# Edits to a minibinder against hydroxymyristoyl-ACP dehydratase

The target is hydroxymyristoyl-ACP dehydratase from the PVC group.

Target sequence: MHIRTEIKQHMRSLDRAGGSPSADFVFPGAFTGFSGHFPGQPVLPGVCFIEAAVALLEAWHGREATVRQVSNAKFSRMVLPDQPVALRCVKFTNDDHGGRAAIVCEHDGAKAAEFVLDYDLVRDVKS

Starting binder: MLKMTPKQEKLRKRMKGEKAVEELLVVLLNHPEATPQELLEMLKEELKNSDDPEEAKKIIKVAEEIVKEVPTLEELEMFFYEVYMEDEDEQ

Predicted structure:
Amino acid sequence: MHIRTEIKQHMRSLDRAGGSPSADFVFPGAFTGFSGHFPGQPVLPGVCFIEAAVALLEAWHGREATVRQVSNAKFSRMVLPDQPVALRCVKFTNDDHGGRAAIVCEHDGAKAAEFVLDYDLVRDVKS
Amino acid sequence: MLKMTPKQEKLRKRMKGEKAVEELLVVLLNHPEATPQELLEMLKEELKNSDDPEEAKKIIKVAEEIVKEVPTLEELEMFFYEVYMEDEDEQ
Repeated sequence: MHIRTEIKQHMRSLDRAGGSPSADFVFPGAFTGFSGHFPGQPVLPGVCFIEAAVALLEAWHGREATVRQVSNAKFSRMVLPDQPVALRCVKFTNDDHGGRAAIVCEHDGAKAAEFVLDYDLVRDVKS
Repeated sequence: MLKMTPKQEKLRKRMKGEKAVEELLVVLLNHPEATPQELLEMLKEELKNSDDPEEAKKIIKVAEEIVKEVPTLEELEMFFYEVYMEDEDEQ
């Protein structure tokens, strides 16, 4: 299974009605992303915050996305299995071709990660 | 918290802010099940026609150093985690 598909299975409370994408994620202990990270102390990999943000954007658009750039990435807190993490897009511009999203990930009311994504949306016709 | 080897830790500190780190991350996000060696080859192909071939050479050289020291996806993911992490010991 593609990890992004698995991540989408753990997405909750997707907000498509607002002008900014947001959702919560809760990753169970069996989530593939914890495999080997780390034995005896599962911790959500930092890359998974970003993969979750791409999953959020894909779900919000209803289309697949390709990441063009990640900038200003910073991780601040560990997230463990079964701990909710809220992803909110705090600055968002987009059109039919893609977008730029500034994402903040919060756990327990505090920032766990932040980064900016530039991405392209997959088209149903040749570009 | 998992500890990197001393070699990996030295690499992590040197790599904060390096473009090669961001470039490998982007390739991983677009190919999440690829091995670090496969990600490196994809990056080389992407930069083959770069508008700035000298910068591309520098990026590739640094990316090769990273993949040499973190040759598994688990190690690469730990490397990204530590590169971008605001460590309590550092803060």

All structures described here, and all gains, losses and ties in binding, are computed estimates rather than measurements.

## L to F at position 25

The binder's L25, in helix 2, rests against target V47, I50 and V70. With F in its place, the predicted interaction is greatly weakened. The ring keeps V47 and I50 but loses V70, and binder F80 slips off V47. This hydrophobic patch probably accommodates leucine's shape better than a rigid ring.

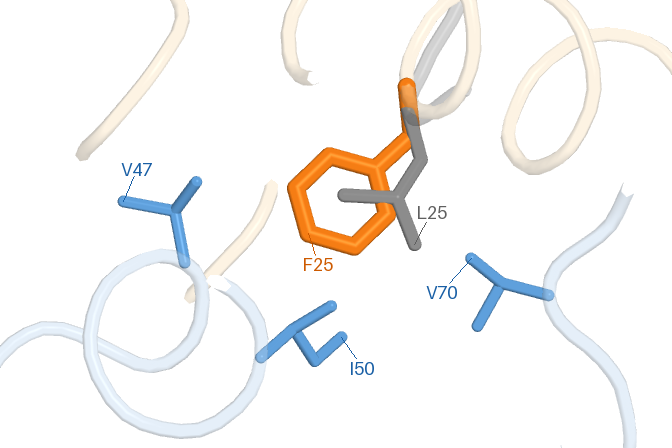
L to F at position 25 beside target V47, I50 and V70, with the old side chain gray, the new one orange and target residues blue. Only one of the repeated predictions is pictured each time, with dashes for its possible hydrogen bonds; some don't hold up in repeat predictions, and the text doesn't count them.

## L to H at position 28, Y to H at position 81

Binder L28, in helix 2, contacts target V47, while Y81, in helix 5, lies against target V43, P45 and G46. When both become H, binding should strengthen. H28 only grazes the target, but H81 meets target H37 and hydrogen-bonds to the G46 backbone, while binder E74 loses its packing on G36. The new hydrogen bond is a plausible cause, although neither edit is tested alone. Both are carried forward.

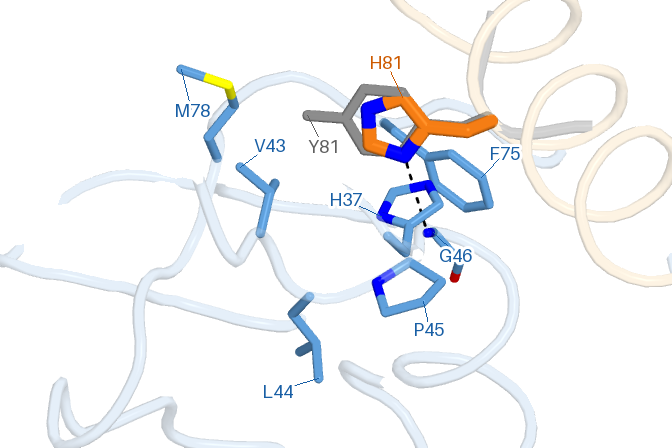
Y to H at position 81, with target H37, V43, P45 and G46.

## Y to Q at position 84

Binder Y84, in helix 5, covers target A73 and F75 and shares a backbone hydrogen bond with F75. The predicted outcome for Q, relative to the running best, is a large loss. The F75 contacts survive, but A73 is released and binder M85 leaves target S76. A flexible, polar side chain seems a poor substitute for a ring on this nonpolar surface.

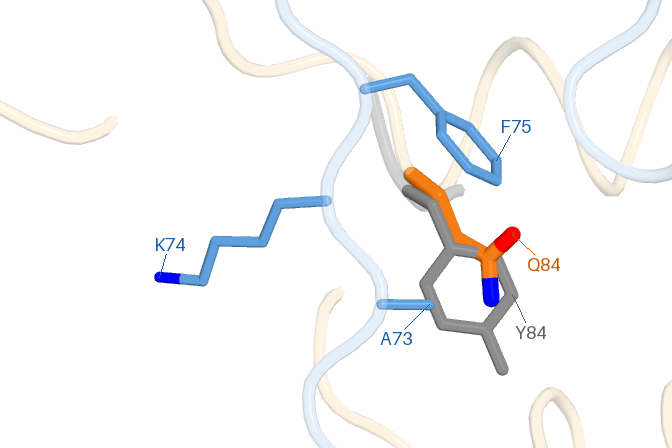
Y to Q at position 84, with target A73, K74 and F75.

## N to V at position 30

Binder N30, in helix 2, packs against target V67 and hydrogen-bonds to its backbone. The V variant is modelled as a far weaker binder than the running best. Valine merely brushes target T66 and V67, and a new salt bridge between binder E86 and target K74 does not compensate. The likely cost is the bond to the strand backbone, which valine's side chain cannot make.

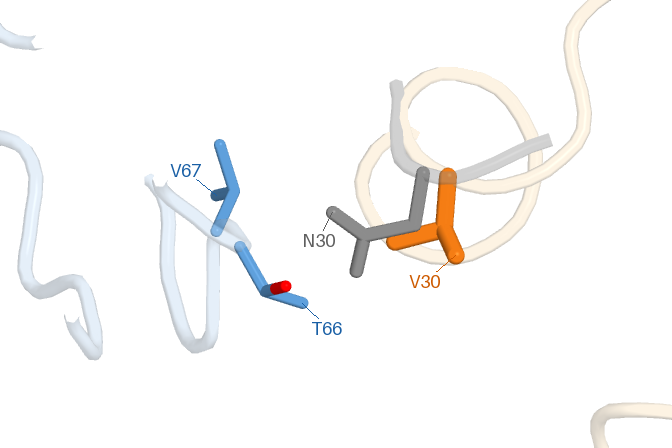
N to V at position 30, with target T66 and V67.

## E to I at position 77

Binder E77, in helix 5, hardly reaches target P45. The I variant is expected to show stronger binding than the running best. Isoleucine settles against P45, and binder H28 gains contact with target V47 as L25 loses it. A hydrocarbon side chain presumably suits the proline ring better than a charged one. The edit is kept.

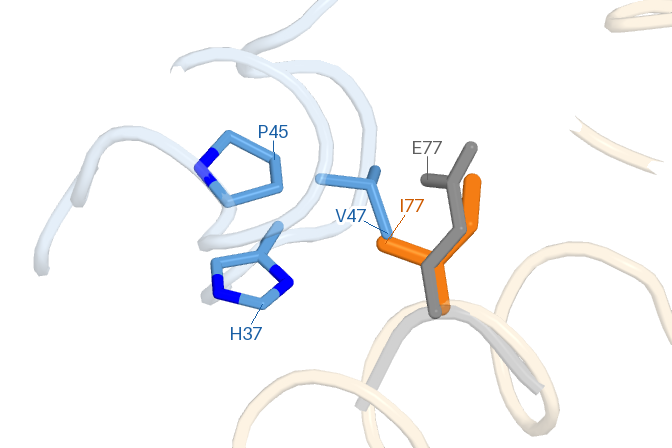
E to I at position 77, with target H37, P45 and V47.

## L to I at position 29

Binder L29, in helix 2, touches target I50, E51 and V67, and its backbone hydrogen-bonds to target R4. In the I variant, the predicted interaction is preserved. All these contacts remain, suggesting that either isomer fills the space. The running best retains L29.

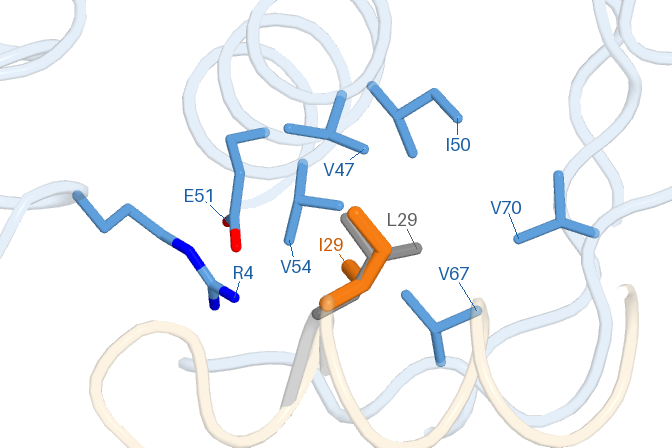
L to I at position 29, with target R4, I50, E51 and V67.

## M to N at position 1, A to S at 34, M to I at 42, E to A at 74

Binder M1, in a loop, skims target P39, and E74, in helix 5, skims target S35 and G36. Loop residue A34 and M42 in helix 3 have no lasting target contact. When the four edits are applied, binding should strengthen. N1 still skims P39 and the other three have no stable contact, so the interface does not explain the gain. All four enter the running best.

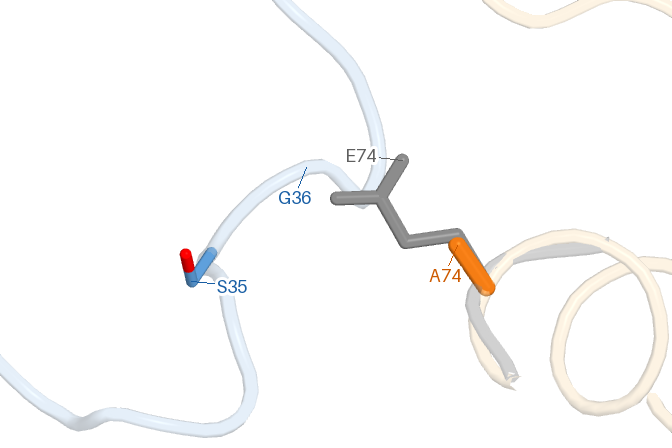
E to A at position 74, with target S35 and G36.

## P to F at position 32, H to L at 81, M to Q at 85, E to D at 86

Binder P32 contacts target I3, and H81 engages H37 and G46. In the binder's terminal loop, M85 lies on target F75 and S76, while E86 touches K74 and hydrogen-bonds to F75 and S76. The computed outcome against the running best is a heavy loss. No reliable bound arrangement emerges. Leucine cannot reproduce the H81 hydrogen bond, but any of the edits could be responsible.

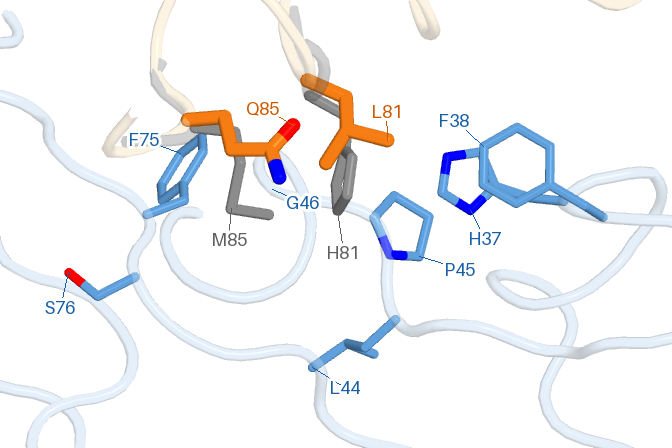
H to L at position 81 and M to Q at position 85, with target H37, G46, F75 and S76.

## L to I at position 25

In the running best, binder L25 leans on target V70. The I variant is predicted to be a weaker binder. Isoleucine only grazes target I50 and V70, perhaps because it branches closer to the backbone. Together with the phenylalanine round, this suggests that shape matters here as well as hydrophobicity.

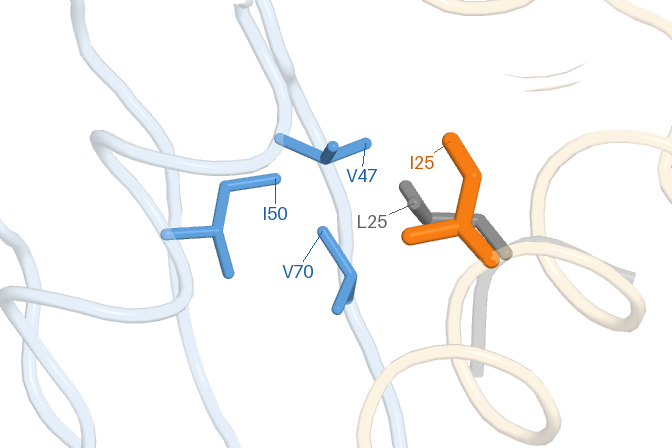
L to I at position 25, with target V47, I50 and V70.

## M to F at position 78, Y to F at position 84

In helix 5, binder M78 meets target F38, and Y84 covers target A73 and F75. The double variant is expected to bind more weakly than the running best. Both new rings keep these partners, and binder L2 also reaches F38, so the contacts offer no clear reason for the loss.

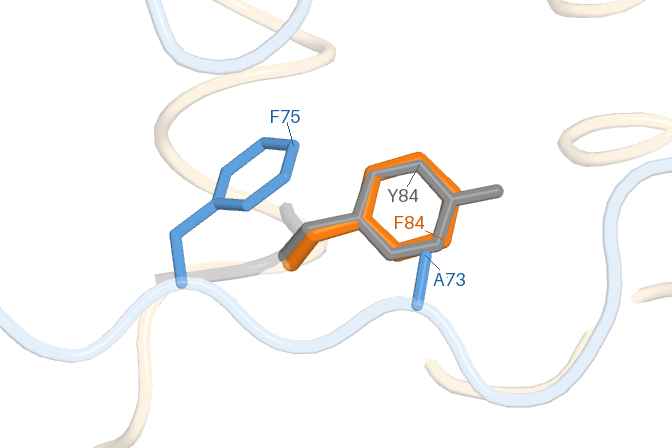
Y to F at position 84, with target A73 and F75.

## V to W at position 26, N to L at 30, I to Y at 77, H to W at 81

Binder V26, in helix 2, lies along target V67, R68 and Q69, and N30 bonds to V67. Binder I77 contacts target P45 and V47, and H81 engages H37 and G46. In this variant, the modelled interaction is severely weakened. The binder cannot be placed with confidence. Three bulkier rings and the removal of the N30 amide may all contribute.

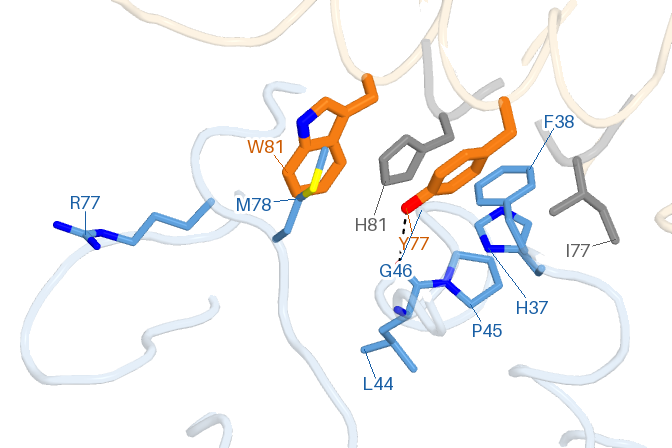
H to W at position 81 and I to Y at position 77, with target H37, F38, P45 and G46.

## M to L at position 15, Y to F at position 84

Binder M15, in helix 1, stays clear of the target, whereas Y84 sits on target A73 and F75. With both edits, binding should persist essentially unchanged. L15 remains off the interface and F84 keeps tyrosine's contacts. The hydroxyl thus looks dispensable, which casts suspicion on position 78 in the earlier pair. Neither edit is kept.

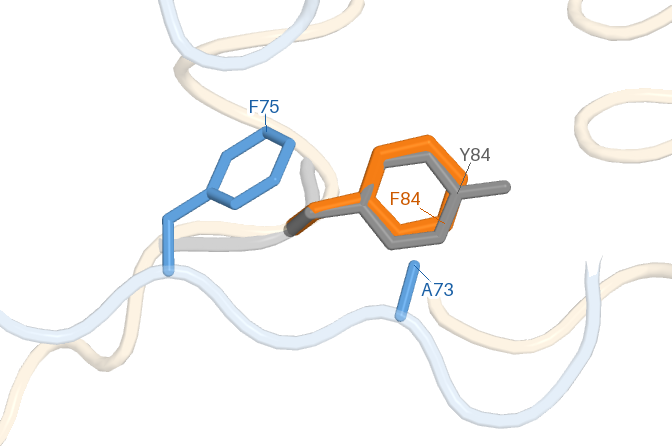
Y to F at position 84, beside target A73 and F75.

## N to Y at positions 1 and 30

Binder N1 lightly touches target P39, and N30 bonds to the target's V67 backbone. The predicted outcome, compared with the running best, is a loss. Y1 reaches target F38 and Q41, while Y30 contacts R4, T66 and V67 and bonds to the A65 and V67 backbones. However, binder V26 and L29 both lose V67, and V26 loses R68. The ring at position 30 may displace its neighbours, though its effect is not isolated.

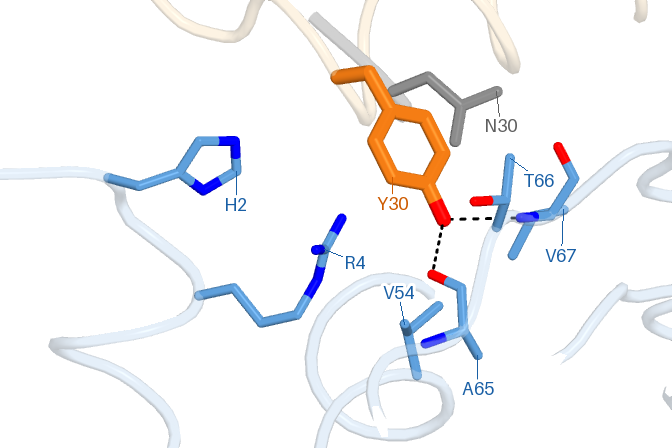
N to Y at position 30, with target R4, A65, T66 and V67.

## E to V at position 23, Y to F at position 84

Binder E23, in helix 2, has no persistent target contact, and Y84 rests on target A73 and F75. This variant is computed to bind about as well as the running best, which stands. V23 gains no partner and F84 loses none, again suggesting that the ring is what counts at position 84.

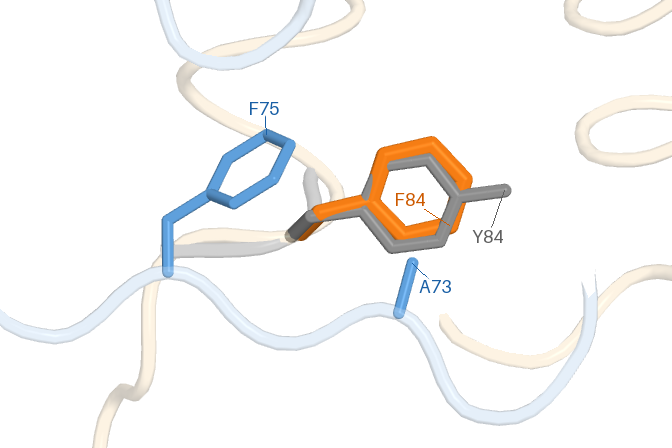
Y to F at position 84, next to target A73 and F75.

## V to F at position 26, L to I at position 29

Binder V26 lines target V67 to Q69, while L29 contacts I50 and V67 and bonds to R4. The variant is expected to show binding on par with the running best. F26 keeps valine's partners, I29 gives up V67, and binder L25 picks up target I50. Position 26 apparently has room for a ring without profiting from it. Neither edit is retained.

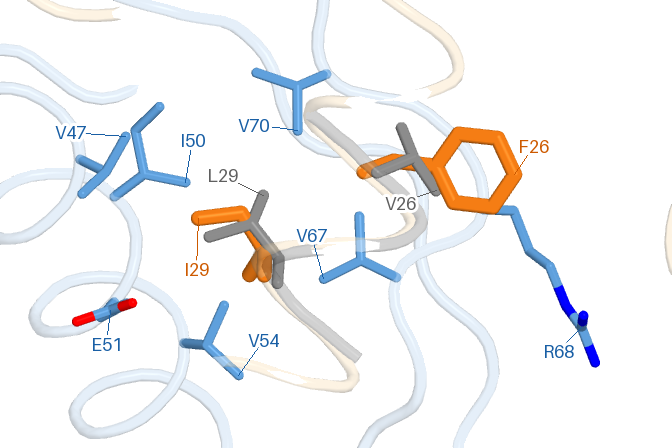
L to I at position 29 and V to F at position 26, with target I50, V67, R68 and V70.

## N to H at position 1, V to Y at 26, E to K at 33, F to Y at 80

Binder N1 brushes target P39, and loop residue E33 brushes target M1 to I3. Binder V26 lines the target's V67 strand, and F80, in helix 5, contacts target V47. With these edits, the predicted interaction is drastically weakened. No dependable complex is obtained. The added hydroxyls or the charge reversal could be at fault, but their effects cannot be separated.

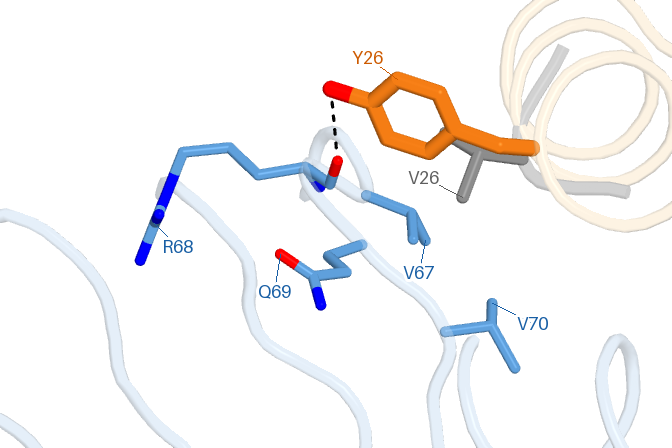
V to Y at position 26, with target V67, R68, Q69 and V70.

## N to M at position 1, I to K at 77, H to Y at 81, E to G at 82

Binder N1 skims target P39, I77 lies on P45 and V47, and H81 engages H37 and G46. Binder E82, in helix 5, makes no regular contact. When all four are edited, binding should weaken sharply. K77 leaves P45, and Y81 spreads over target H37, F38, V43 and P45 without the G46 hydrogen bond. Positions 1 and 82 gain nothing. Losing the P45 packing and that bond probably hurts, and glycine may also loosen the helix.

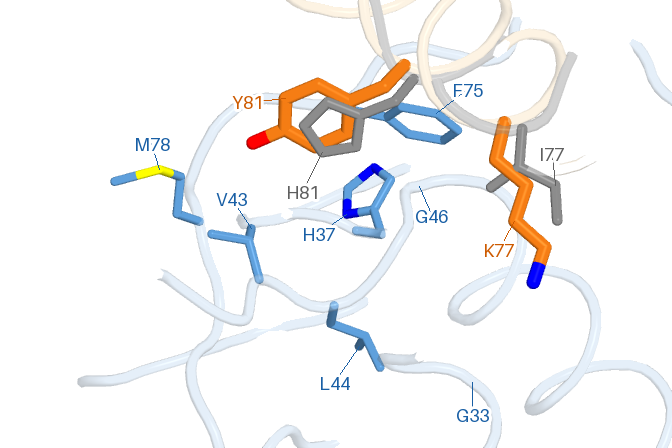
H to Y at position 81 and I to K at position 77, with target H37, V43, L44 and G46.

## V to A at position 26

Binder V26 runs alongside target V67, R68 and Q69. The predicted outcome for A, relative to the running best, is a wash. Alanine scarcely reaches those residues, while binder L25 gains target I50. Valine's packing seems to contribute little, and the running best is unchanged.

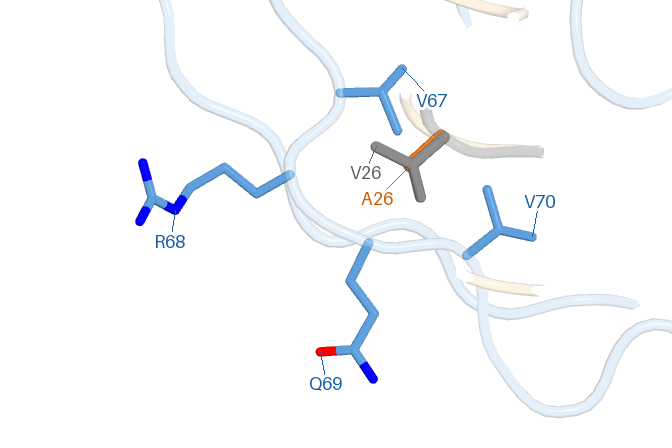
V to A at position 26, with target V67, R68 and Q69.

## The final design and the target's preferences

The best design overall comes from the seventh round and carries N1, H28, S34, I42, A74, I77 and H81. It is predicted to bind far better than the starting binder, through a confidently modelled interface.

Final binder: NLKMTPKQEKLRKRMKGEKAVEELLVVHLNHPESTPQELLEILKEELKNSDDPEEAKKIIKVAEEIVKEVPTLAELIMFFHEVYMEDEDEQ

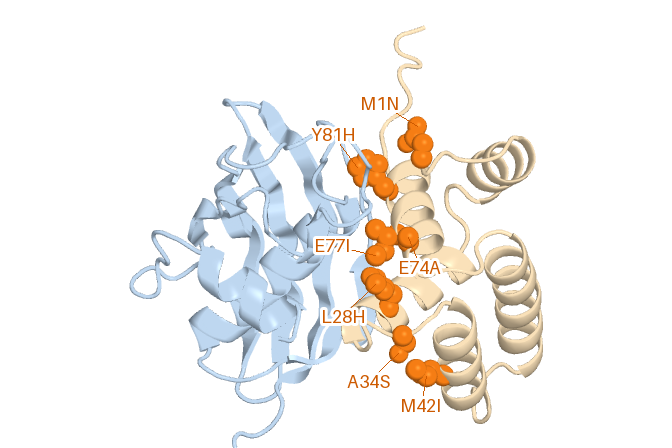
The final complex, with the target pale blue, the binder pale orange and side chains that differ from the start as orange spheres.

On binder helix 2, the predictions favor leucine at position 25, near target V70, and asparagine at position 30, bonding to the V67 backbone. Position 29 accepts leucine or isoleucine, and position 26 tolerates alanine or, alongside I29, phenylalanine.

On helix 5, they favor a nonpolar isoleucine at position 77 against target P45 and V47, and an aromatic ring at position 84 over A73 and F75. Histidine at position 81, bonding to the G46 backbone, is also favored, although it arrived together with H28. Binder M78, F80, M85 and E86 complete this side of the interface and are best left alone on present evidence.

The predictions argue against phenylalanine or isoleucine at position 25, valine at 30, glutamine at 84 and probably any charge at 77. They also discourage editing several interface residues at once, or adding bulk merely to reach more of the target.